# Mutating a minibinder against a hotdog domain protein

The binder covered a surface made of an exposed β-strand edge, the helix beside it and the neighbouring loops. This surface belonged to a hotdog domain-containing protein from Steroidobacteraceae, and the binder was a 78-residue miniprotein. All structures and changes in binding described here were predicted by computation, and none was measured.

Target sequence: MQSLIRLRMSTADGHYAGGLVDGARILQLMSDAVTEVLIHNDGDEGLMRTMNAEFLAPVRSGDFLEIRATLVSTGNSSRKLECTAHKVVQLVTAEDSAADVLKEPLLVVKANCVAVVPVPKQRAVKK

Starting binder: SNSSYFRFKMPSIPSPLGRMTVYFYPARDDDGNRYLIALFLLEPEDGNRYAFLTILIIDPDGRERQEQYELPWDRRHH

Modelled complex:
Amino acid sequence: MQSLIRLRMSTADGHYAGGLVDGARILQLMSDAVTEVLIHNDGDEGLMRTMNAEFLAPVRSGDFLEIRATLVSTGNSSRKLECTAHKVVQLVTAEDSAADVLKEPLLVVKANCVAVVPVPKQRAVKK
Amino acid sequence: SNSSYFRFKMPSIPSPLGRMTVYFYPARDDDGNRYLIALFLLEPEDGNRYAFLTILIIDPDGRERQEQYELPWDRRHH
């Protein structure tokens, strides 16, 4: 089971100098992607416990990202997810365009997430 | 819900590249305030280490505020 969020980074997302996007913004988007997976699987009663992320390339205002969360393991109350962020369009300094589609999506962030859905709050158990 | 737990501002640091780990701790007090405590552990590419504690506070009226503190980093206690 996988979720997808596709968006463009706005000027408000540019937290650091040079329009660099705050890592916390990417984690927020990954949390939303995780939440969608949890809603499909269990309903909206889960809580993220941890996220461990590697920031592999810079993200800037104007970039287009694809954020994915994939459910990889289901315990009794725990849910483990893998999250990715790919840059698919970026700003460029070409004569004919200020932005371009990347030939291959660039992995910019990867993360692992553990969420907990208490057993009495799981949709399947409530029935 | 999970969506309310990610309004934290990332601490200002010079490099966004590297690794970040976040731990979340929900809490409540007797006055009806709700807390989400986030421990950020930041390992930028330059080899520096930073730890930040962000506390999201939601009062009984639903108003939100955040407090942020820099903590000493010690891998043995991580």

In the starting model, the binder's first strand paired its backbone with target R49, M51, A53 and F55, while its N-terminal loop lay across the helix bearing target A24, L27, Q28 and S31. Each step mutated the best design so far, the incumbent, and was compared with it.

## 1. Positions 13 and 45

The loop mutations I13->A and E45->R were predicted to be advantageous, giving a new incumbent. Binder I13 had only grazed target Y16, whereas alanine hydrogen-bonded to it through the backbone, and binder S15 reached target D22 and G23. The smaller side chain may have let the loop settle closer, although binder R45, now brushing target F55, could also have contributed.

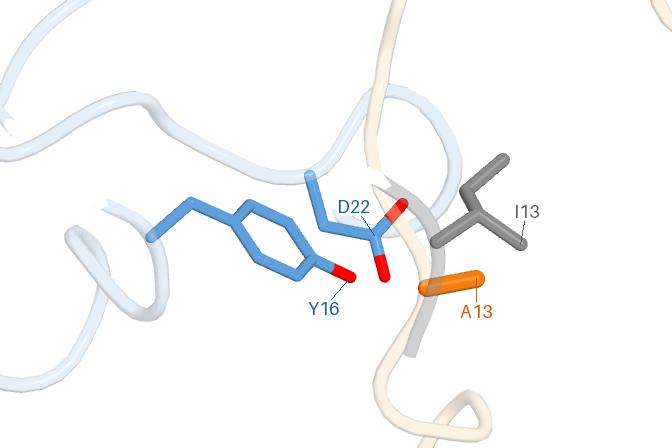
I13->A near target Y16 and D22, with the old binder laid onto the new pose (old side chain gray, new orange, target blue). Dashes in these pictures mark polar contacts in a single prediction; the text follows the consensus of the predictions, so the two can differ.

## 2. Positions 13 and 25

Reverting the loop with A13->I, alongside Y25->K in the first strand, was predicted to be damaging. The hydrogen bond to target Y16 and the contacts of binder S15 disappeared, while the lysine scarcely reached target R49. This supported a benefit from alanine without isolating it.

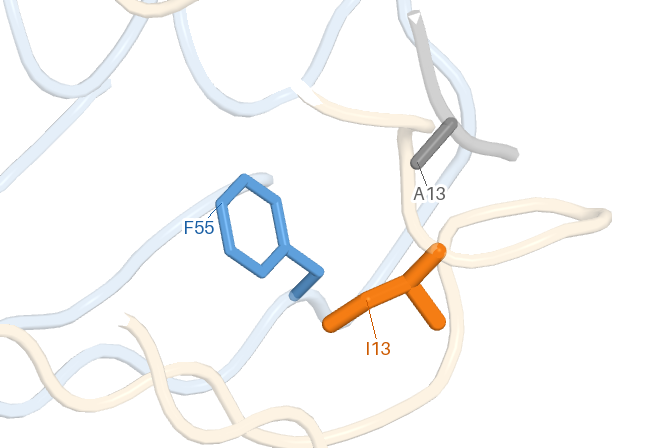
A13->I with target F55, the old binder laid onto the new pose.

## 3. Positions 13, 15, 17 and 20

Together, A13->V, S15->A, L17->Y and M20->G were predicted to be severely damaging. In the first strand, glycine kept the backbone bond to target A53 but surrendered methionine's packing on target L27 and F55. The loop also lost its hydrogen bonds to target Y16 and G23. Tyrosine's wider contact, spanning target L56 to P58, evidently did not compensate.

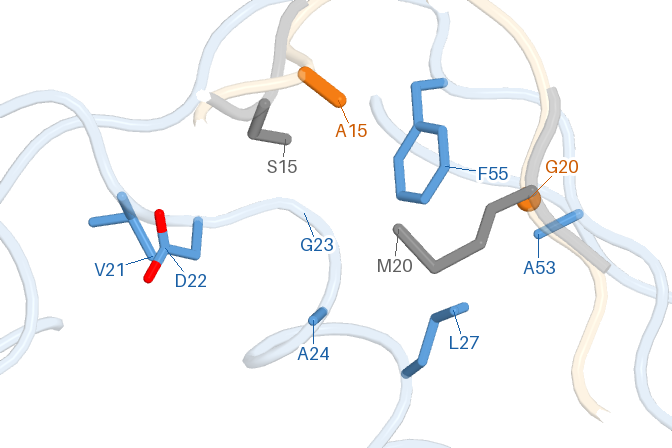
M20->G and S15->A with target D22, G23, L27, A53 and F55.

## 4. Positions 11, 14, 19 and 24

P11->Y and P14->I in the loop, with R19->Y and F24->Y in the strand, were predicted to be highly damaging. No reliable bound arrangement emerged, so contacts could not explain the result. Removing two prolines may have loosened the loop, or the added hydroxyl may have disturbed binder F24's seat on target M48 and T50.

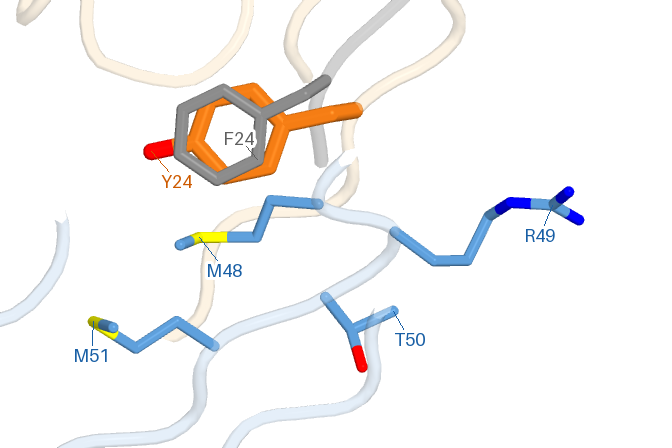
F24->Y with target M48, R49, T50 and M51.

## 5. Positions 2 and 17

The pair N2->I and L17->A was predicted to be damaging. Near the binder's N-terminus, isoleucine found packing on target L47, but at the start of the strand alanine lost leucine's contact with target A57, probably being too short. Binder S15 also let go of target D22 and G23.

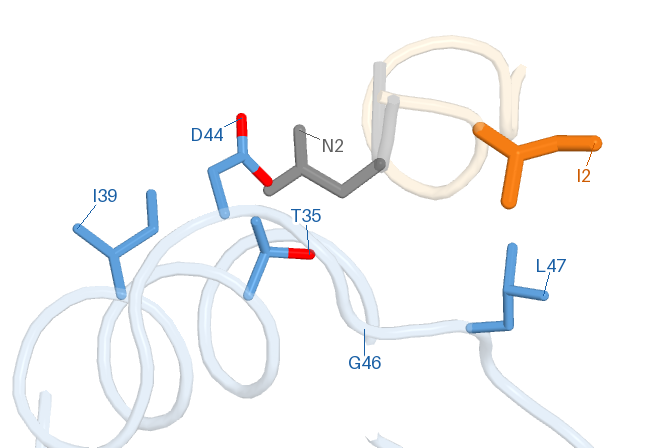
N2->I with target T35, D44, G46 and L47.

## 6. Positions 6, 12, 14 and 19

A design carrying F6->L, S12->G, P14->W and R19->N was predicted to be damaging. Binder F6, in the loop, had packed on target S31 and M48, and the smaller leucine retained only S31. Tryptophan preserved packing on target Y16 and asparagine gained hydrogen bonds to target N52 and A53, but binder S15 again lost its contacts.

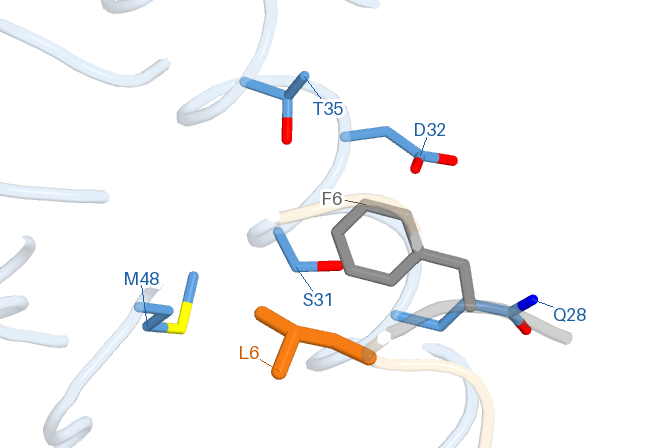
F6->L with target Q28, S31, D32 and M48.

## 7. Positions 6 and 19

Combining F6->T with R19->W was predicted to be damaging. Short, polar threonine merely skimmed the target helix and lost target M48. Tryptophan added packing along target N52 to E54, which suggested that extra strand contact could not replace the ring at binder position 6.

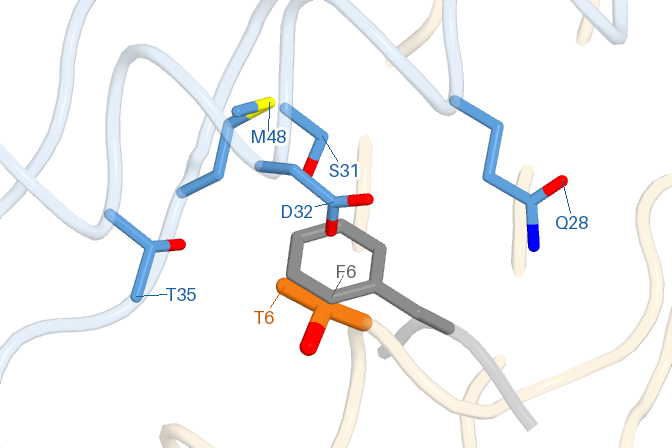
F6->T with target Q28, S31, D32 and M48.

## 8. Positions 16 and 42

P16->L and L42->Y were predicted to be advantageous, and both were carried forward. Where the loop proline had only brushed target F55, leucine packed on target Y16, L20 and D22, a partly nonpolar patch suited to its side chain. The loop rearranged, with binder K9 reaching target H15 and binder A13, P14 and S15 giving up contacts. Position 42, in the second strand, made no lasting target contact, so leucine was the likelier contributor.

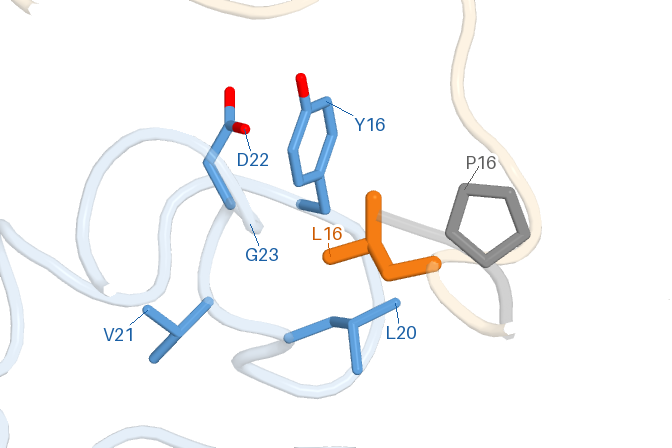
P16->L with target Y16, L20 and D22.

## 9. Positions 3 and 24

The mutations S3->N and F24->K were predicted to be damaging. Lysine maintained strand pairing with target R49 but covered neither target T50 nor M51, as the ring had. Binder position 3 switched its hydrogen bond from target D32 to D44, the pose shifted, and binder N2 lost its bonds to target T35, G46 and M48.

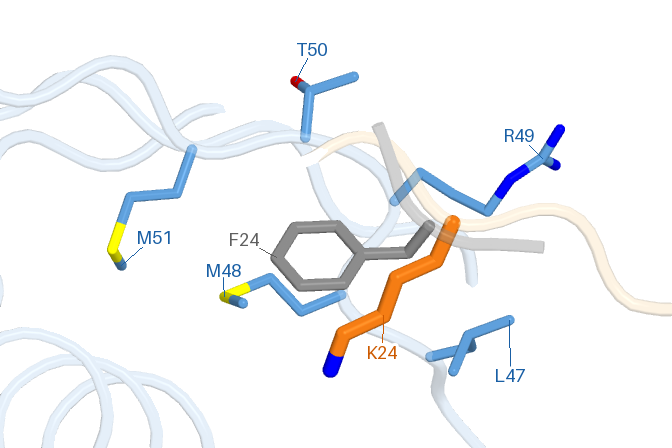
F24->K with target M48, R49, T50 and M51.

## 10. Positions 20 and 22

In the first strand, M20->L and V22->A were predicted to be tolerated, with essentially no change, and the incumbent stayed. Leucine packed on target F55 as methionine had, and the backbone bonds to target A53 and M51 survived. Such bonds need no particular side chain, which may explain why alanine sufficed.

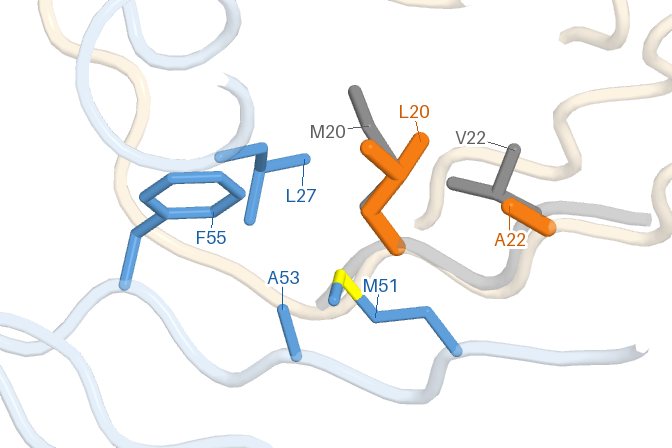
M20->L and V22->A with target L27, M51, A53 and F55.

## 11. Positions 22 and 24

V22->I with F24->E was predicted to be very damaging. Isoleucine added packing on target L27, but glutamate lost all the ring's packing across target M48 to M51, keeping only the backbone bond. The pose moved and binder N2 released target T35 and M48. A carboxylate probably suited this methionine-flanked patch poorly, despite nearby target R49.

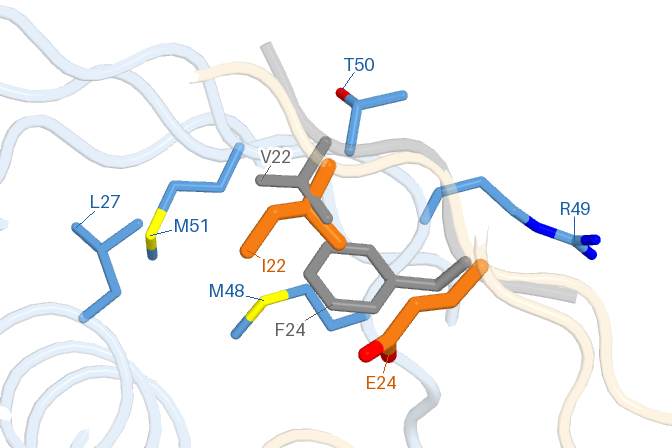
F24->E and V22->I with target L27 and M48 to M51.

## 12. Positions 9 and 18

Introducing K9->F and G18->E was predicted to be damaging. Phenylalanine lost lysine's contact with target H15. Glutamate still paired with the backbone of target F55, but neighbouring binder L17 left target L56 and A57, and binder M10 lost a bond to target D22. A side chain in place of glycine may have distorted this end of the strand.

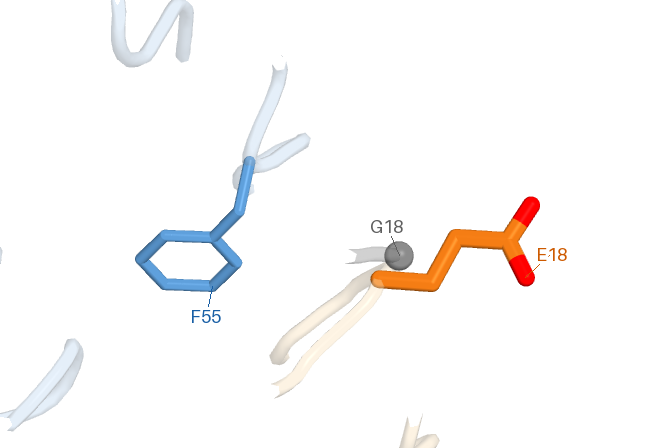
G18->E with target F55.

## 13. Positions 6, 9, 16 and 24

The set F6->N, K9->M, L16->A and F24->L was predicted to be damaging. Asparagine traded packing on the target helix and M48 for a hydrogen bond to target D32. Methionine lost target H15, alanine left the patch at target Y16 and L20, and leucine missed target T50 and M51. The pose shifted, and no single loss could be blamed.

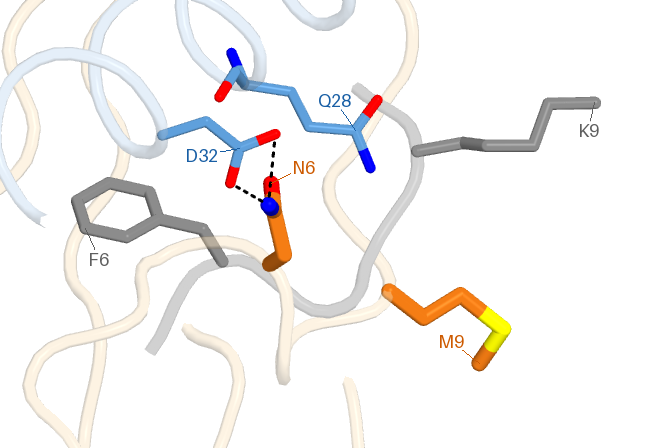
F6->N and K9->M with target Q28 and D32, the old binder laid onto the new pose.

## 14. Positions 6, 13, 23 and 45

F6->Y, A13->G, Y23->F and R45->F were predicted to be strongly damaging. Tyrosine packed toward target A24 and lost target S31 and M48, perhaps to accommodate its hydroxyl, while binder F8 came off target A24. Glycine lost a slight touch on target Y16. Binder F23 kept target T50, and binder F45 gained target L56.

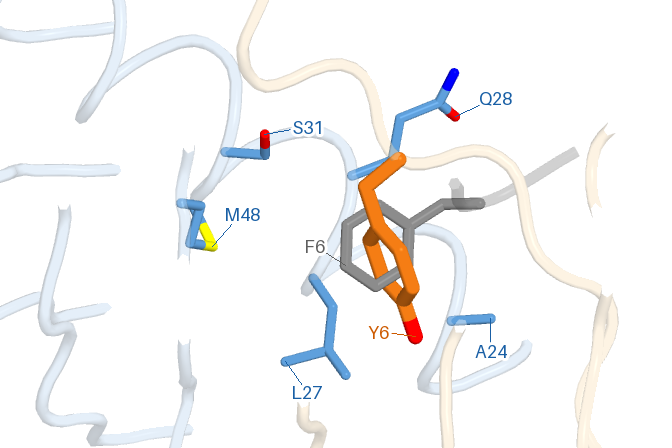
F6->Y with target A24, L27, Q28, S31 and M48.

## 15. Positions 9, 22, 26 and 44

Jointly, K9->R, V22->A, P26->K and P44->A were predicted to be advantageous, and all entered the incumbent. Arginine kept lysine's packing on target H15 and added a hydrogen bond, a plausible though unisolated source of the gain. Binder A22 preserved pairing with target M51, binder K26 just grazed target L47, and binder A44, in the second strand, stayed clear. Binder S3 lost its bond to target D32, and binder M20 its packing on target F55.

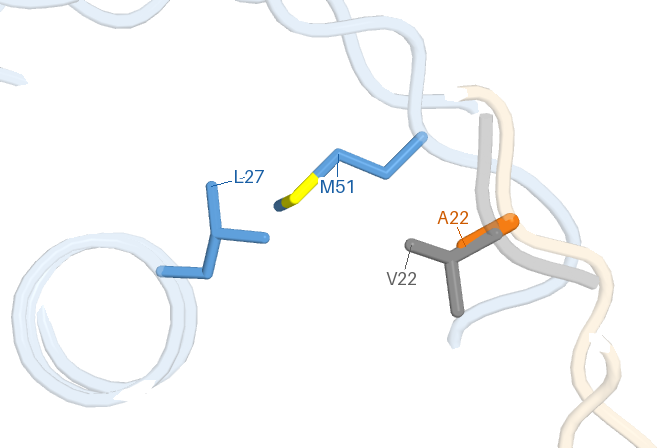
V22->A with target L27 and M51.

## 16. Positions 8 and 17

The combination of F8->H and L17->F was predicted to be severely damaging. In the loop, the more polar histidine lost most of phenylalanine's contact with target A24. In the strand, the rigid ring kept target A57 and P58 but missed L56. Binder L16 and F24 also lost target Y16 and M51 respectively, suggesting a wider disturbance.

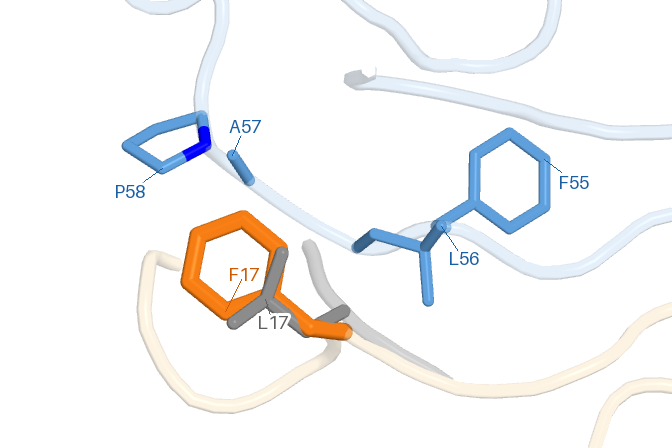
L17->F with target F55, L56, A57 and P58.

## 17. Positions 6 and 10

Two loop mutations, F6->I and M10->R, were predicted to be highly damaging. Isoleucine retained most of the ring's partners, losing target Q28. Arginine, however, lost methionine's packing on target D22, G23 and F55 and its backbone bonds to target Y16 and D22, and binder N2 released target T35 and M48. A charged group may have been unable to occupy methionine's niche.

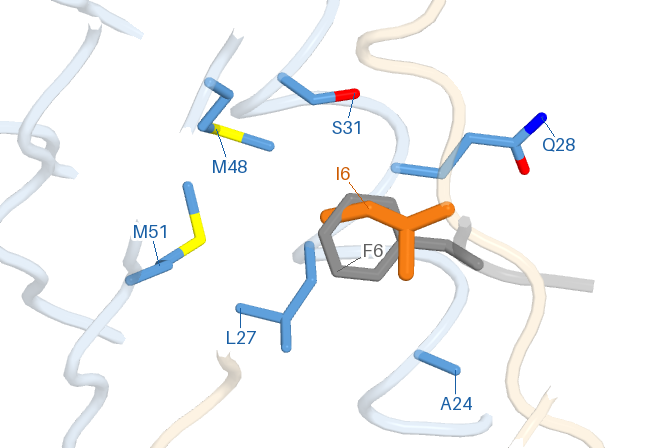
F6->I with target L27, Q28, S31 and M48.

## The resulting design

The best design was that of step 15, carrying K9->R, I13->A, P16->L, V22->A, P26->K, L42->Y, P44->A and E45->R. It was predicted to bind far better than the start, with a confidently modelled interface.

Final binder: SNSSYFRFRMPSAPSLLGRMTAYFYKARDDDGNRYLIALFLYEARDGNRYAFLTILIIDPDGRERQEQYELPWDRRHH

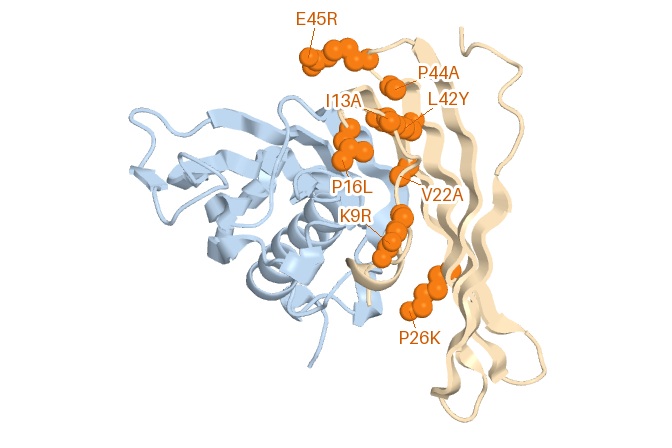
The final complex, with the target pale blue, the binder pale orange and side chains differing from the start as orange spheres.

## What the target wanted from a binder

Because mutations came in groups, preferences at single positions remained inferences. The predictions favored backbone pairing of binder positions 18, 20, 22 and 24 with target F55, A53, M51 and R49. Along that strand they favored leucine at 17 against target L56 to P58, glycine at 18, methionine or leucine at 20, and phenylalanine at 24 over target M48 to M51. Alanine sufficed at 22.

In the binder's loop, they favored nonpolar anchors: F6 on the target helix and M48, F8 on target A24, M10 against target G23 and F55, and L16 on target Y16 and L20. Alanine was favored at 13, as were hydrogen-bonding side chains at 2 and 9, with asparagine reaching target T35 and arginine target H15.

Every design that replaced binder F6, L17 or F24 was predicted to bind worse, even when one ring replaced another. The predictions also argued against charges at binder positions 10 and 24, glycine at 20, and giving up an anchor for new contacts elsewhere.